The surface that the nanobody covered combined a loop rich in glycine, the edge of a sheet and a largely hydrophobic helix with basic residues toward its end. It belonged to the target, an N-acetyltransferase domain-containing protein from Bacteroidota.

Target sequence: MKEEFLTIPLVKNETDHQYEITIDGSKAFITYRENPAMITLLHTEVEPALQGNGASTAVIEKTLDAIEQSGKKLNPLCPLVVAYIKRHPEWKRIVTEQSKSLD

Starting nanobody sequence: QVQLQESGGGLVQPGGSLRLSCAASGSTSSIFAMGWYRQVPGKERELVATIYSDGGTFFADSARGRFTISRGNAKNTVYLQMNNLKPEDTAVYYCWSVDEDDLDALTWGQGTQVTVSS

Backbone model:
């Protein structure tokens, strides 16, 4: 991710079920569902002010790191997360073996 | 810069079939993936199916085995064939696309209503 995003905190918003970052009042976020063993990432959105600046990469990388640190497996259903992992296949280490979204 | 137009929705009896179409226009040369979400009023959108530029596909569990996704000859049209439809498949179906050079947003269509009536 770009250096400007390194200090931006990831927030796990348990009320709205999303991982989010906020930059200058605008959000990038990934919605999720969770069970004891697994976090499923469903939908990624970047508010217009953040588009074209790498905010989706930042929120995805921070979220993948948070999931790995949690010890849970990832089920990546969000098309943006799938695209990211296809470009960065080292992250397959946390993807549940039951996921079929990665060929 | 990409525009998506859905069509093919309608009313169908349980067990019936529908074919949804999504035509992409505009700056389409770098589309990495296209697919379908659906939304029941008052609920969040859920992923249904994805087709990637390399031909790979993905289906949510609710769709696997009943739905197929394909790309038309022009490559910028995507089809969702829905078979053995159930009342719980009733939703607005949205086409979406992802650009390989910019992962910051999905582009969404306007939606097409699918109603499976008993």
């Amino acid at each position: 991710m770009k250096e400007e995003f390194l200090t931006i905190p990831l927030v796990k918003n348990e009320t709205d079920h999303q991982y989010e970052i906020t930059i200058d009042g605008s959000k990038a976020f990934i919605t999720y569902r969770e069970n004891p063993a697994m976090i499923t990432l469903l939908h990624t959105e970047v508010e217009p002010a953040l588009q074209g600046n790498g905010a989706s990469t930042a929120v995805i990388e921070k979220t993948l790191d948070a999931i790995e640190q949690s010890g849970k497996k990832l089920n990546p259903l969000c098309p943006l997360v799938v695209a990211y992992i296809k470009r960065h296949p080292e992250w397959k280490r946390i993807v549940t073996e039951q996921s079929k979204s990665l060929d | 810069q990409v525009q998506l137009q859905e069509s093919g929705g309608g009313l169908v009896q349980p067990g019936g079939s529908l074919r949804l179409s999504c035509a992409a226009s505009g700056s389409t040369s770098s589309i990495f993936a296209m697919g379908w979400y659906r939304q029941v009023p008052g609920k969040e959108r859920e992923l249904v199916a994805t087709i990637y530029s390399d031909g790979g596909t993905f289906f949510a569990d609710s769709a696997r085995g009943r739905f197929t996704i394909s790309r038309g000859n022009a490559k910028n049209t995507v089809y969702l064939q829905m078979n053995n439809l159930k009342p719980e498949d009733t939703a607005v179906y949205y086409c979406w696309s992802v650009d390989e050079d910019d992962l910051d947003a999905l582009t969404w269509g306007q939606g097409t209503q699918v109603t499976v009536s008993s």

Every structure and every gain or loss in binding came from computation, and none was checked by experiment. Residues are numbered sequentially along each chain, not by an antibody scheme.

In the starting model, D104 in the binder's CDR3 hydrogen-bonded to the target backbone at G52, N53, G54 and S56. Binder residues F32, Y52, W96, V98 and L103 lay along the target helix from P79 to A83, while framework residues Y37 and W108 met the target's sheet at L42 and H43.

Round 1 tried F58H+L103I, which was predicted to weaken affinity for the target. Binder F58 had rested against target L77, K100 and S101, and binder L103 against target L80. The variant could not be placed reliably on the target, so there were no new contacts to show which substitution was responsible.

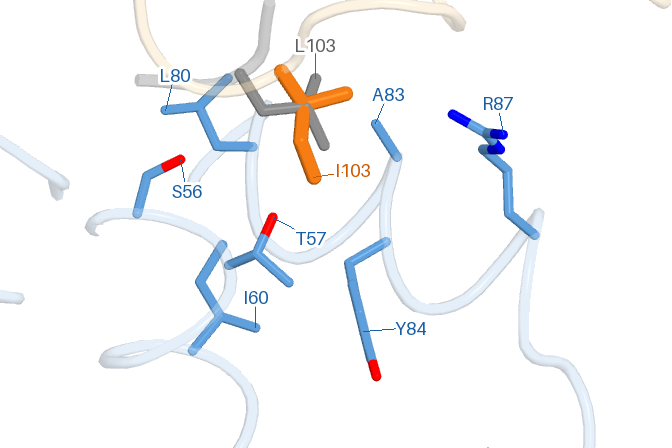
L103I is shown near target S56, L80, A83 and R87, with the old side chain in gray, the new one in orange and target residues in blue. In every panel, a dashed line is a polar contact in that particular model; the text follows the consensus of the predictions, so the two can differ.

In round 2, L103A alone weakened predicted binding, again without a dependable pose. Alanine has much less hydrophobic surface than leucine, and the starting pose may have relied on that contact with target L80. The starting sequence remained the best design so far.

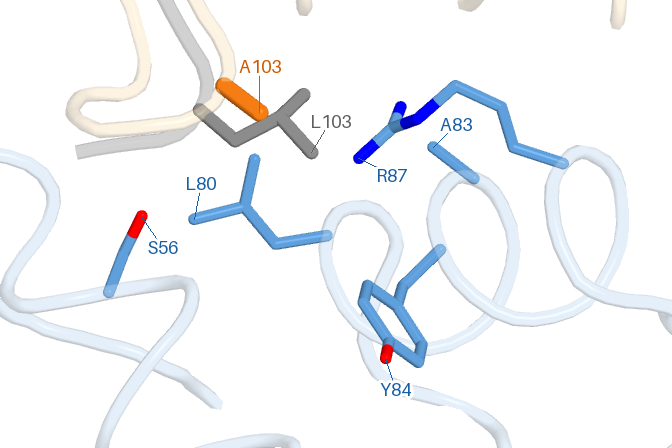
L103A is shown near target S56, L80, A83 and R87.

The G56D variant of round 3 was predicted to bind the target better. Glycine at this CDR2 position had no lasting contact, whereas aspartate formed a salt bridge with target K86. The pose also shifted: binder D54 paired with K86 too, and binder F32 and F58 reached target R87 and V82, respectively. The gain probably reflected both the complementary charge and this resettling. G56D was carried forward.

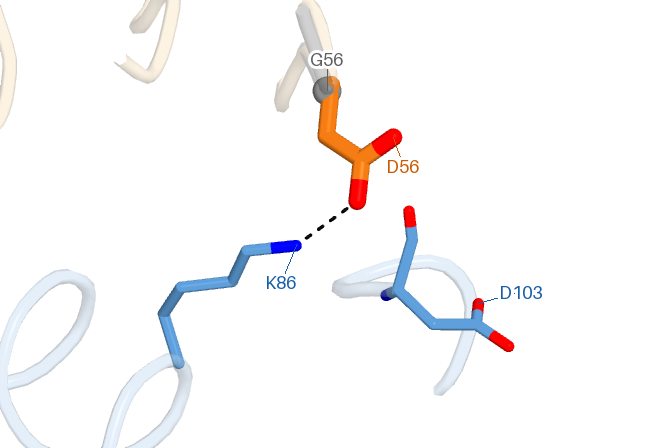
G56D is shown with target K86 and D103, with the old binder overlaid on the new pose.

For F32I+Y52L+A105I in round 4, the prediction was weaker affinity. In CDR1, I32 kept target A83 but gave up K86 and R87. Binder L52 lacked the hydrogen bond that tyrosine had made to the backbone of target V82, and I105 found no steady partner. Both salt bridges to target K86 also disappeared, suggesting that the aromatic rings had helped seat the binder on the helix. The set was dropped.

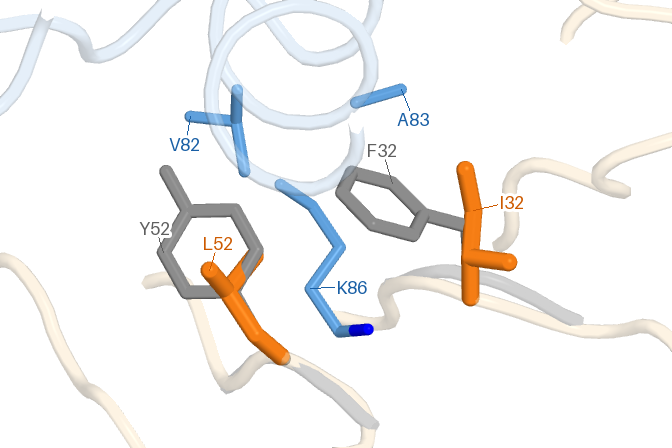
Y52L+F32I is shown with target V82, A83 and K86, with the old binder overlaid on the new pose.

Y52E+D54E+L106Y weakened modelled binding in round 5 and was also dropped. Binder E52 gained a salt bridge to target K86 but lost tyrosine's hold on V82, while the longer E54 lost the bridge that aspartate had made. Binder Y106 covered target P79 and L80, as leucine had. The extra acid seemed merely to relocate a charge pair at the cost of packing.

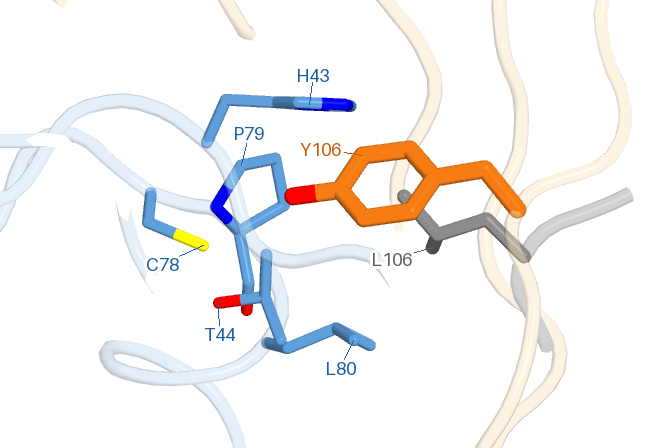
L106Y is shown with target H43, P79 and L80.

Round 6 brought the F58L+L106Y variant, which was expected to bind better. In CDR2, L58 kept target L77 and V82 and added P79, perhaps because a branched side chain fitted this hydrophobic patch better than a flat ring. In CDR3, Y106 lay against target H43 and L80 instead of P79 and L80. Neither substitution was tested alone, and both joined G56D in the best design so far.

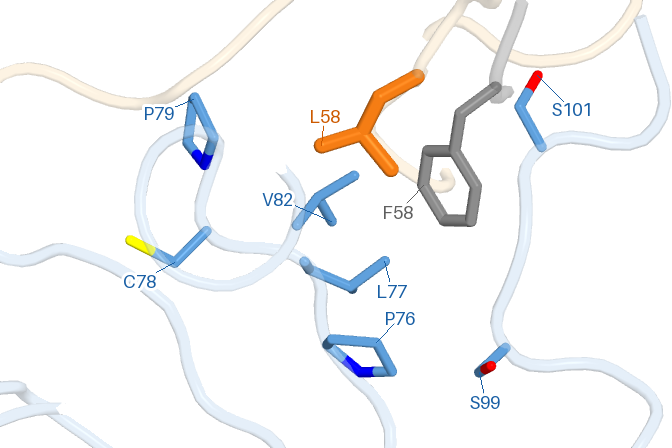
F58L is shown with target L77, P79 and V82.

With Y52Q+W96L in round 7, computed affinity fell. Binder Q52 hydrogen-bonded to target K86, but lost tyrosine's packing against V82 and A83 and its bond to the backbone of P79. Binder L96 no longer reached P79 as tryptophan had. Removing both rings plausibly left the helix poorly covered, and neither substitution was kept.

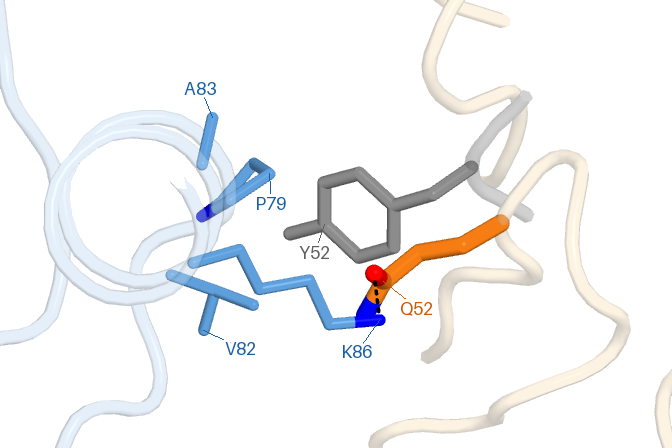
Y52Q is shown with target P79, V82, A83 and K86.

D56N weakened predicted binding in round 8. Asparagine is close to aspartate in shape but uncharged, and it lost both the salt bridge and the packing with target K86, only grazing target D103. Binder L58 also slipped off target P79 and V82. The likely cost was releasing the lysine with nothing in exchange, so D56 stayed.

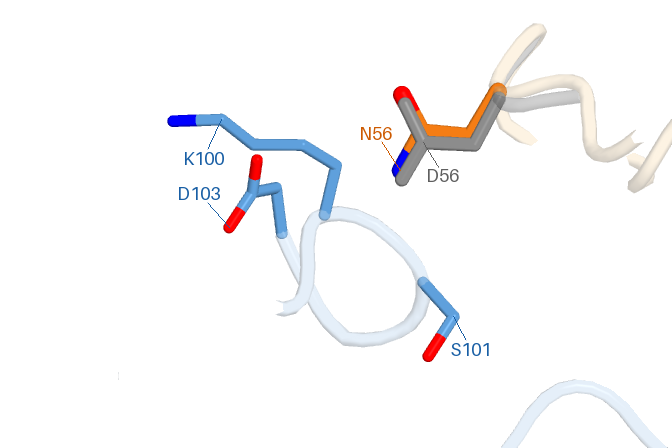
D56N is shown with target K100, S101 and D103, with the old binder overlaid on the new pose.

The A33I+L103P+Y106S variant of round 9 bound better in the prediction. In CDR1, I33 reached target P79, where alanine had made no stable contact. In CDR3, P103 only brushed target S56 and L80, without the backbone hydrogen bond that L103 had made to S56, and S106 gave up target H43 and L80. The new hydrophobic contact may have helped, but with so much lost, the contacts did not fully explain the gain. All three substitutions were carried forward.

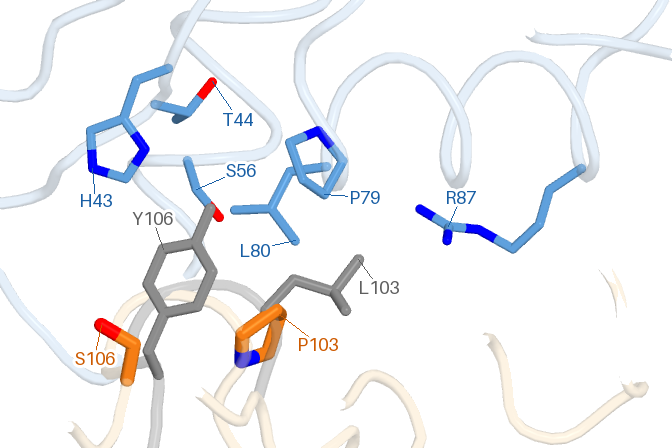
L103P+Y106S is shown with target H43, S56 and L80.

Round 10 tested D104E, which was predicted to weaken affinity greatly. The binder's aspartate had hydrogen-bonded to the target backbone all the way from G52 to S56, where a loop enters a helix and backbone amides can cradle a negative charge. Glutamate kept those bonds, so they did not account for the drop. Its extra methylene may have nudged the binder out of position, as binder I33 lost target P79. Aspartate was retained.

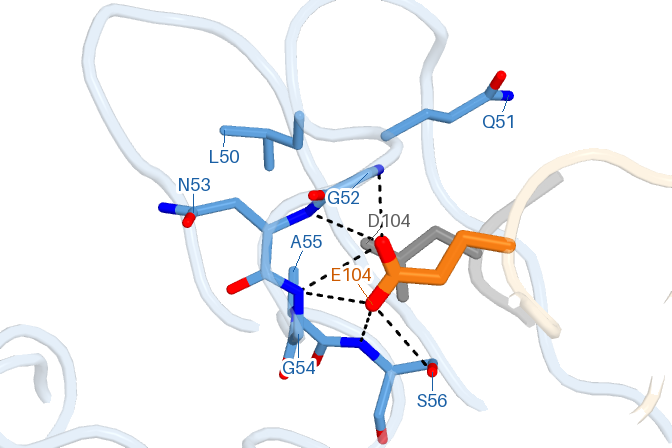
D104E is shown with the target segment from L50 to S56.

In round 11, Y52F+P103L+A105R left predicted binding essentially unchanged. Binder F52 still covered target P79, V82 and A83, though without the hydroxyl it lost the backbone bond to P79. Binder L103, like proline, made only light contacts, while R105 turned a faint touch on target Q51 into packing and a hydrogen bond. Gains and losses may have cancelled, and the set was not adopted.

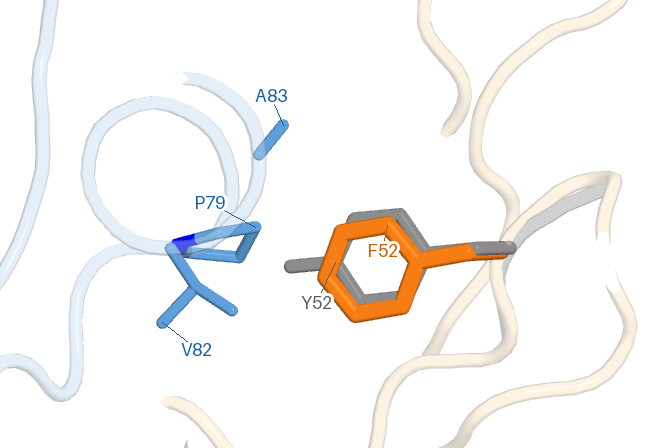
Y52F is shown with target P79, V82 and A83.

The F32K variant of round 12 was expected to bind about the same. By this stage binder F32 only skimmed target L80, A83 and R87, and lysine made no persistent contact at all. Such a peripheral position probably had little to lose. The best design so far kept F32.

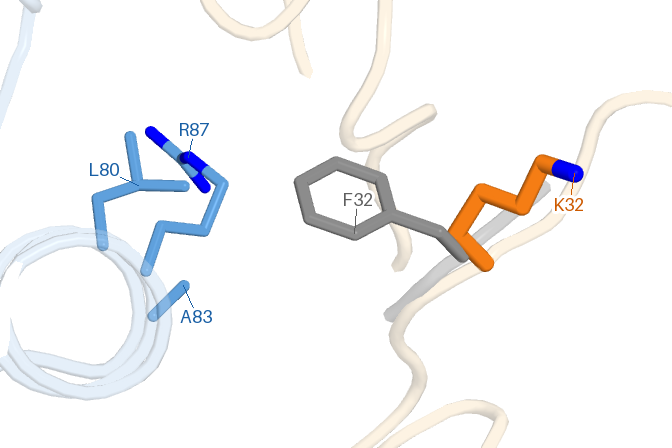
F32K is shown with target L80, A83 and R87.

For D56I+V98L+D102N in round 13, the prediction was much weaker affinity. Binder I56 could not form a salt bridge with target K86 and hardly touched it, and the bridge from binder D54 went too. In CDR3, N102 lost aspartate's hydrogen bond to the backbone of target G52. Binder L98 packed more fully against target L80 than valine had, but apparently could not offset these polar losses. The set was discarded.

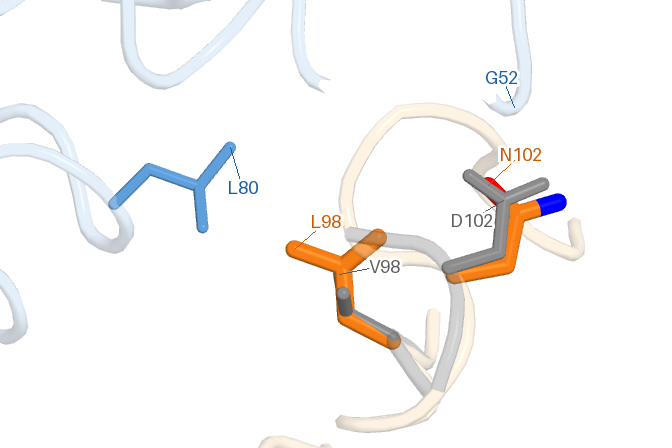
D102N+V98L is shown with target G52 and L80.

I33A+D104E+A105G sharply weakened modelled binding in round 14 and was discarded too. Binder A33 no longer reached target P79, and G105 lost a faint contact with target Q51. Binder E104 kept the backbone bonds but not aspartate's packing against target V46 and Q51. Since D104E alone had caused a large predicted drop, it was the likeliest main cause.

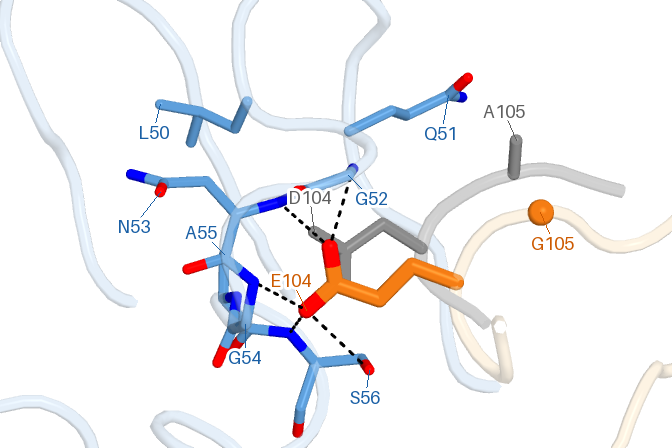
D104E+A105G is shown with the target segment from L50 to S56.

Round 15 brought the Y52F+L58F variant, which was predicted to bind worse. Binder F52 lost both its hydrogen bond and its packing with target P79, while F58 kept target L77 and S101 but lost P79 and V82. Both side chains thus withdrew from the same proline, a plausible reason for the decline. Neither was kept.

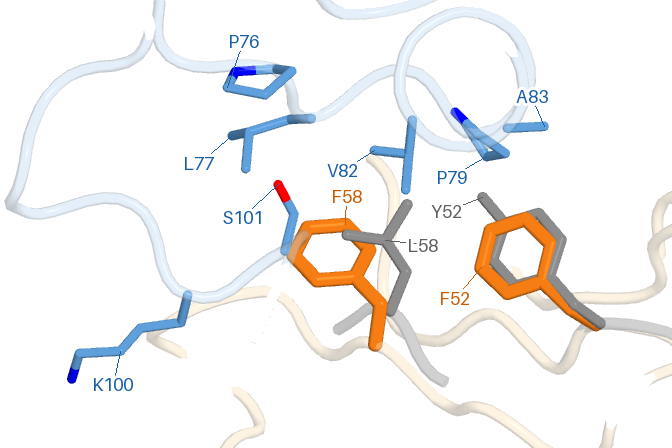
L58F+Y52F is shown with target L77, P79, V82, A83 and S101.

With F32L+L58I+W96Y in round 16, computed affinity decreased. Binder L32 stayed peripheral, and Y96 met target P79 as tryptophan had. The clearest change was at binder I58, which lost target L77 and P79, perhaps because isoleucine branches closer to the backbone than leucine. Its share of the effect was not isolated, and the best design so far stood.

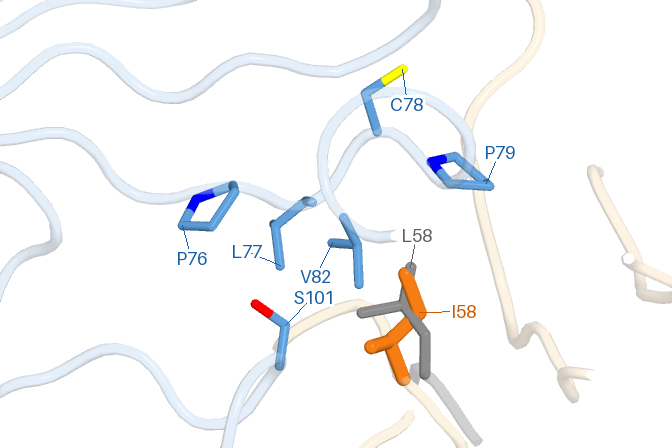
L58I is shown with target L77, P79, V82 and S101.

D56F strengthened predicted binding in round 17 and was carried forward. Phenylalanine gave up the salt bridge but lay against target K86, L102 and D103, and binder F32 regained target A83. A lysine has a long hydrocarbon stem as well as a charged tip. With binder D54 still pairing with that charge, a broad ring at position 56 was apparently worth more than a second acid.

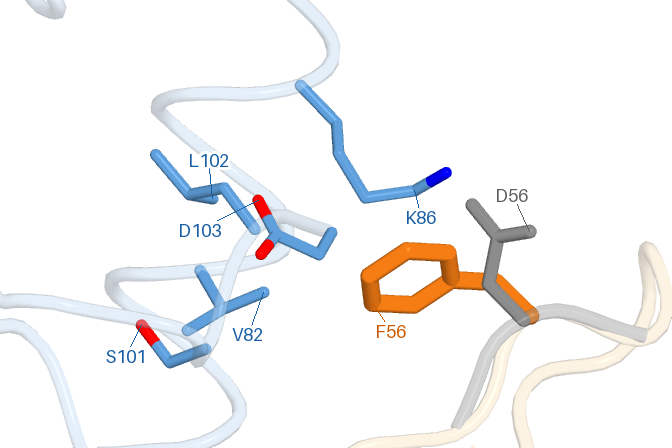
D56F is shown with target K86, L102 and D103.

The F56Q+D104T variant of round 18 was predicted to bind far worse. Binder Q56 replaced the ring's packing with a hydrogen bond to target K86, and the salt bridge from binder D54 vanished. Short, neutral T104 touched target Q51 but lost the whole hydrogen-bond network from G52 to S56. Disturbing two separate anchors probably explained the size of the drop, and neither substitution was kept.

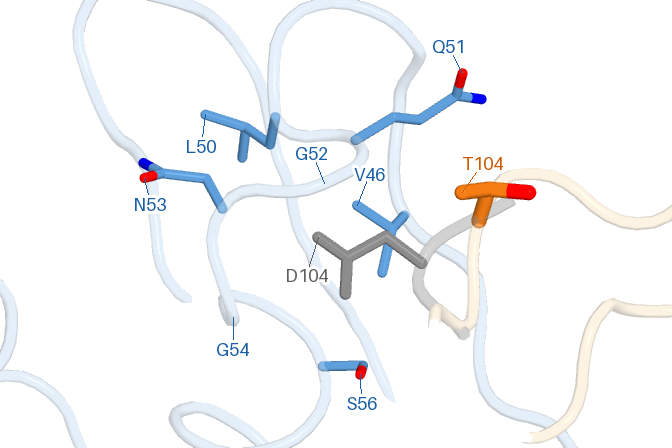
D104T is shown with target V46, Q51, G52, N53, G54 and S56.

The best design overall was the one from round 17, which differed from the start by A33I+G56F+F58L+L103P+L106S. It was predicted to bind far better than the starting nanobody, and its interface was modelled with confidence.

Final sequence: QVQLQESGGGLVQPGGSLRLSCAASGSTSSIFIMGWYRQVPGKERELVATIYSDGFTLFADSARGRFTISRGNAKNTVYLQMNNLKPEDTAVYYCWSVDEDDPDASTWGQGTQVTVSS

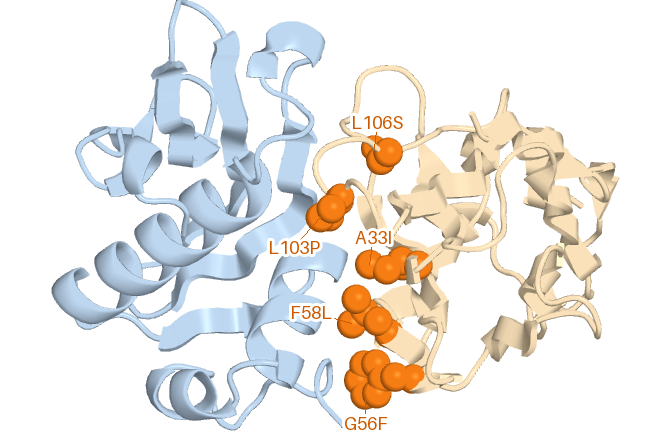
The whole final complex is shown with the target in pale blue, the binder in pale orange and the side chains that differ from the start as orange spheres.

Taken together, the predictions favored a binder that held this target in three places. At the target backbone from G52 to S56, they favored aspartate at binder position 104, with binder D102 alongside. On the hydrophobic patch around target P79 and V82, they favored close cover from binder I33, Y52, L58 and W96, although that evidence came from combined substitutions. At target K86, they favored a salt bridge from binder D54 and a side chain at 56 that also engaged the lysine firmly, with phenylalanine ahead of aspartate.

Binder position 32 tolerated lysine, and position 103, though sensitive in the starting design, later accommodated proline or leucine alongside other changes. The predictions argued against lengthening D104 or placing asparagine at 56. They also disfavored combinations that put threonine at 104, isoleucine or glutamine at 56, or phenylalanine or isoleucine in place of L58, and those that removed the aromatic ring at 52.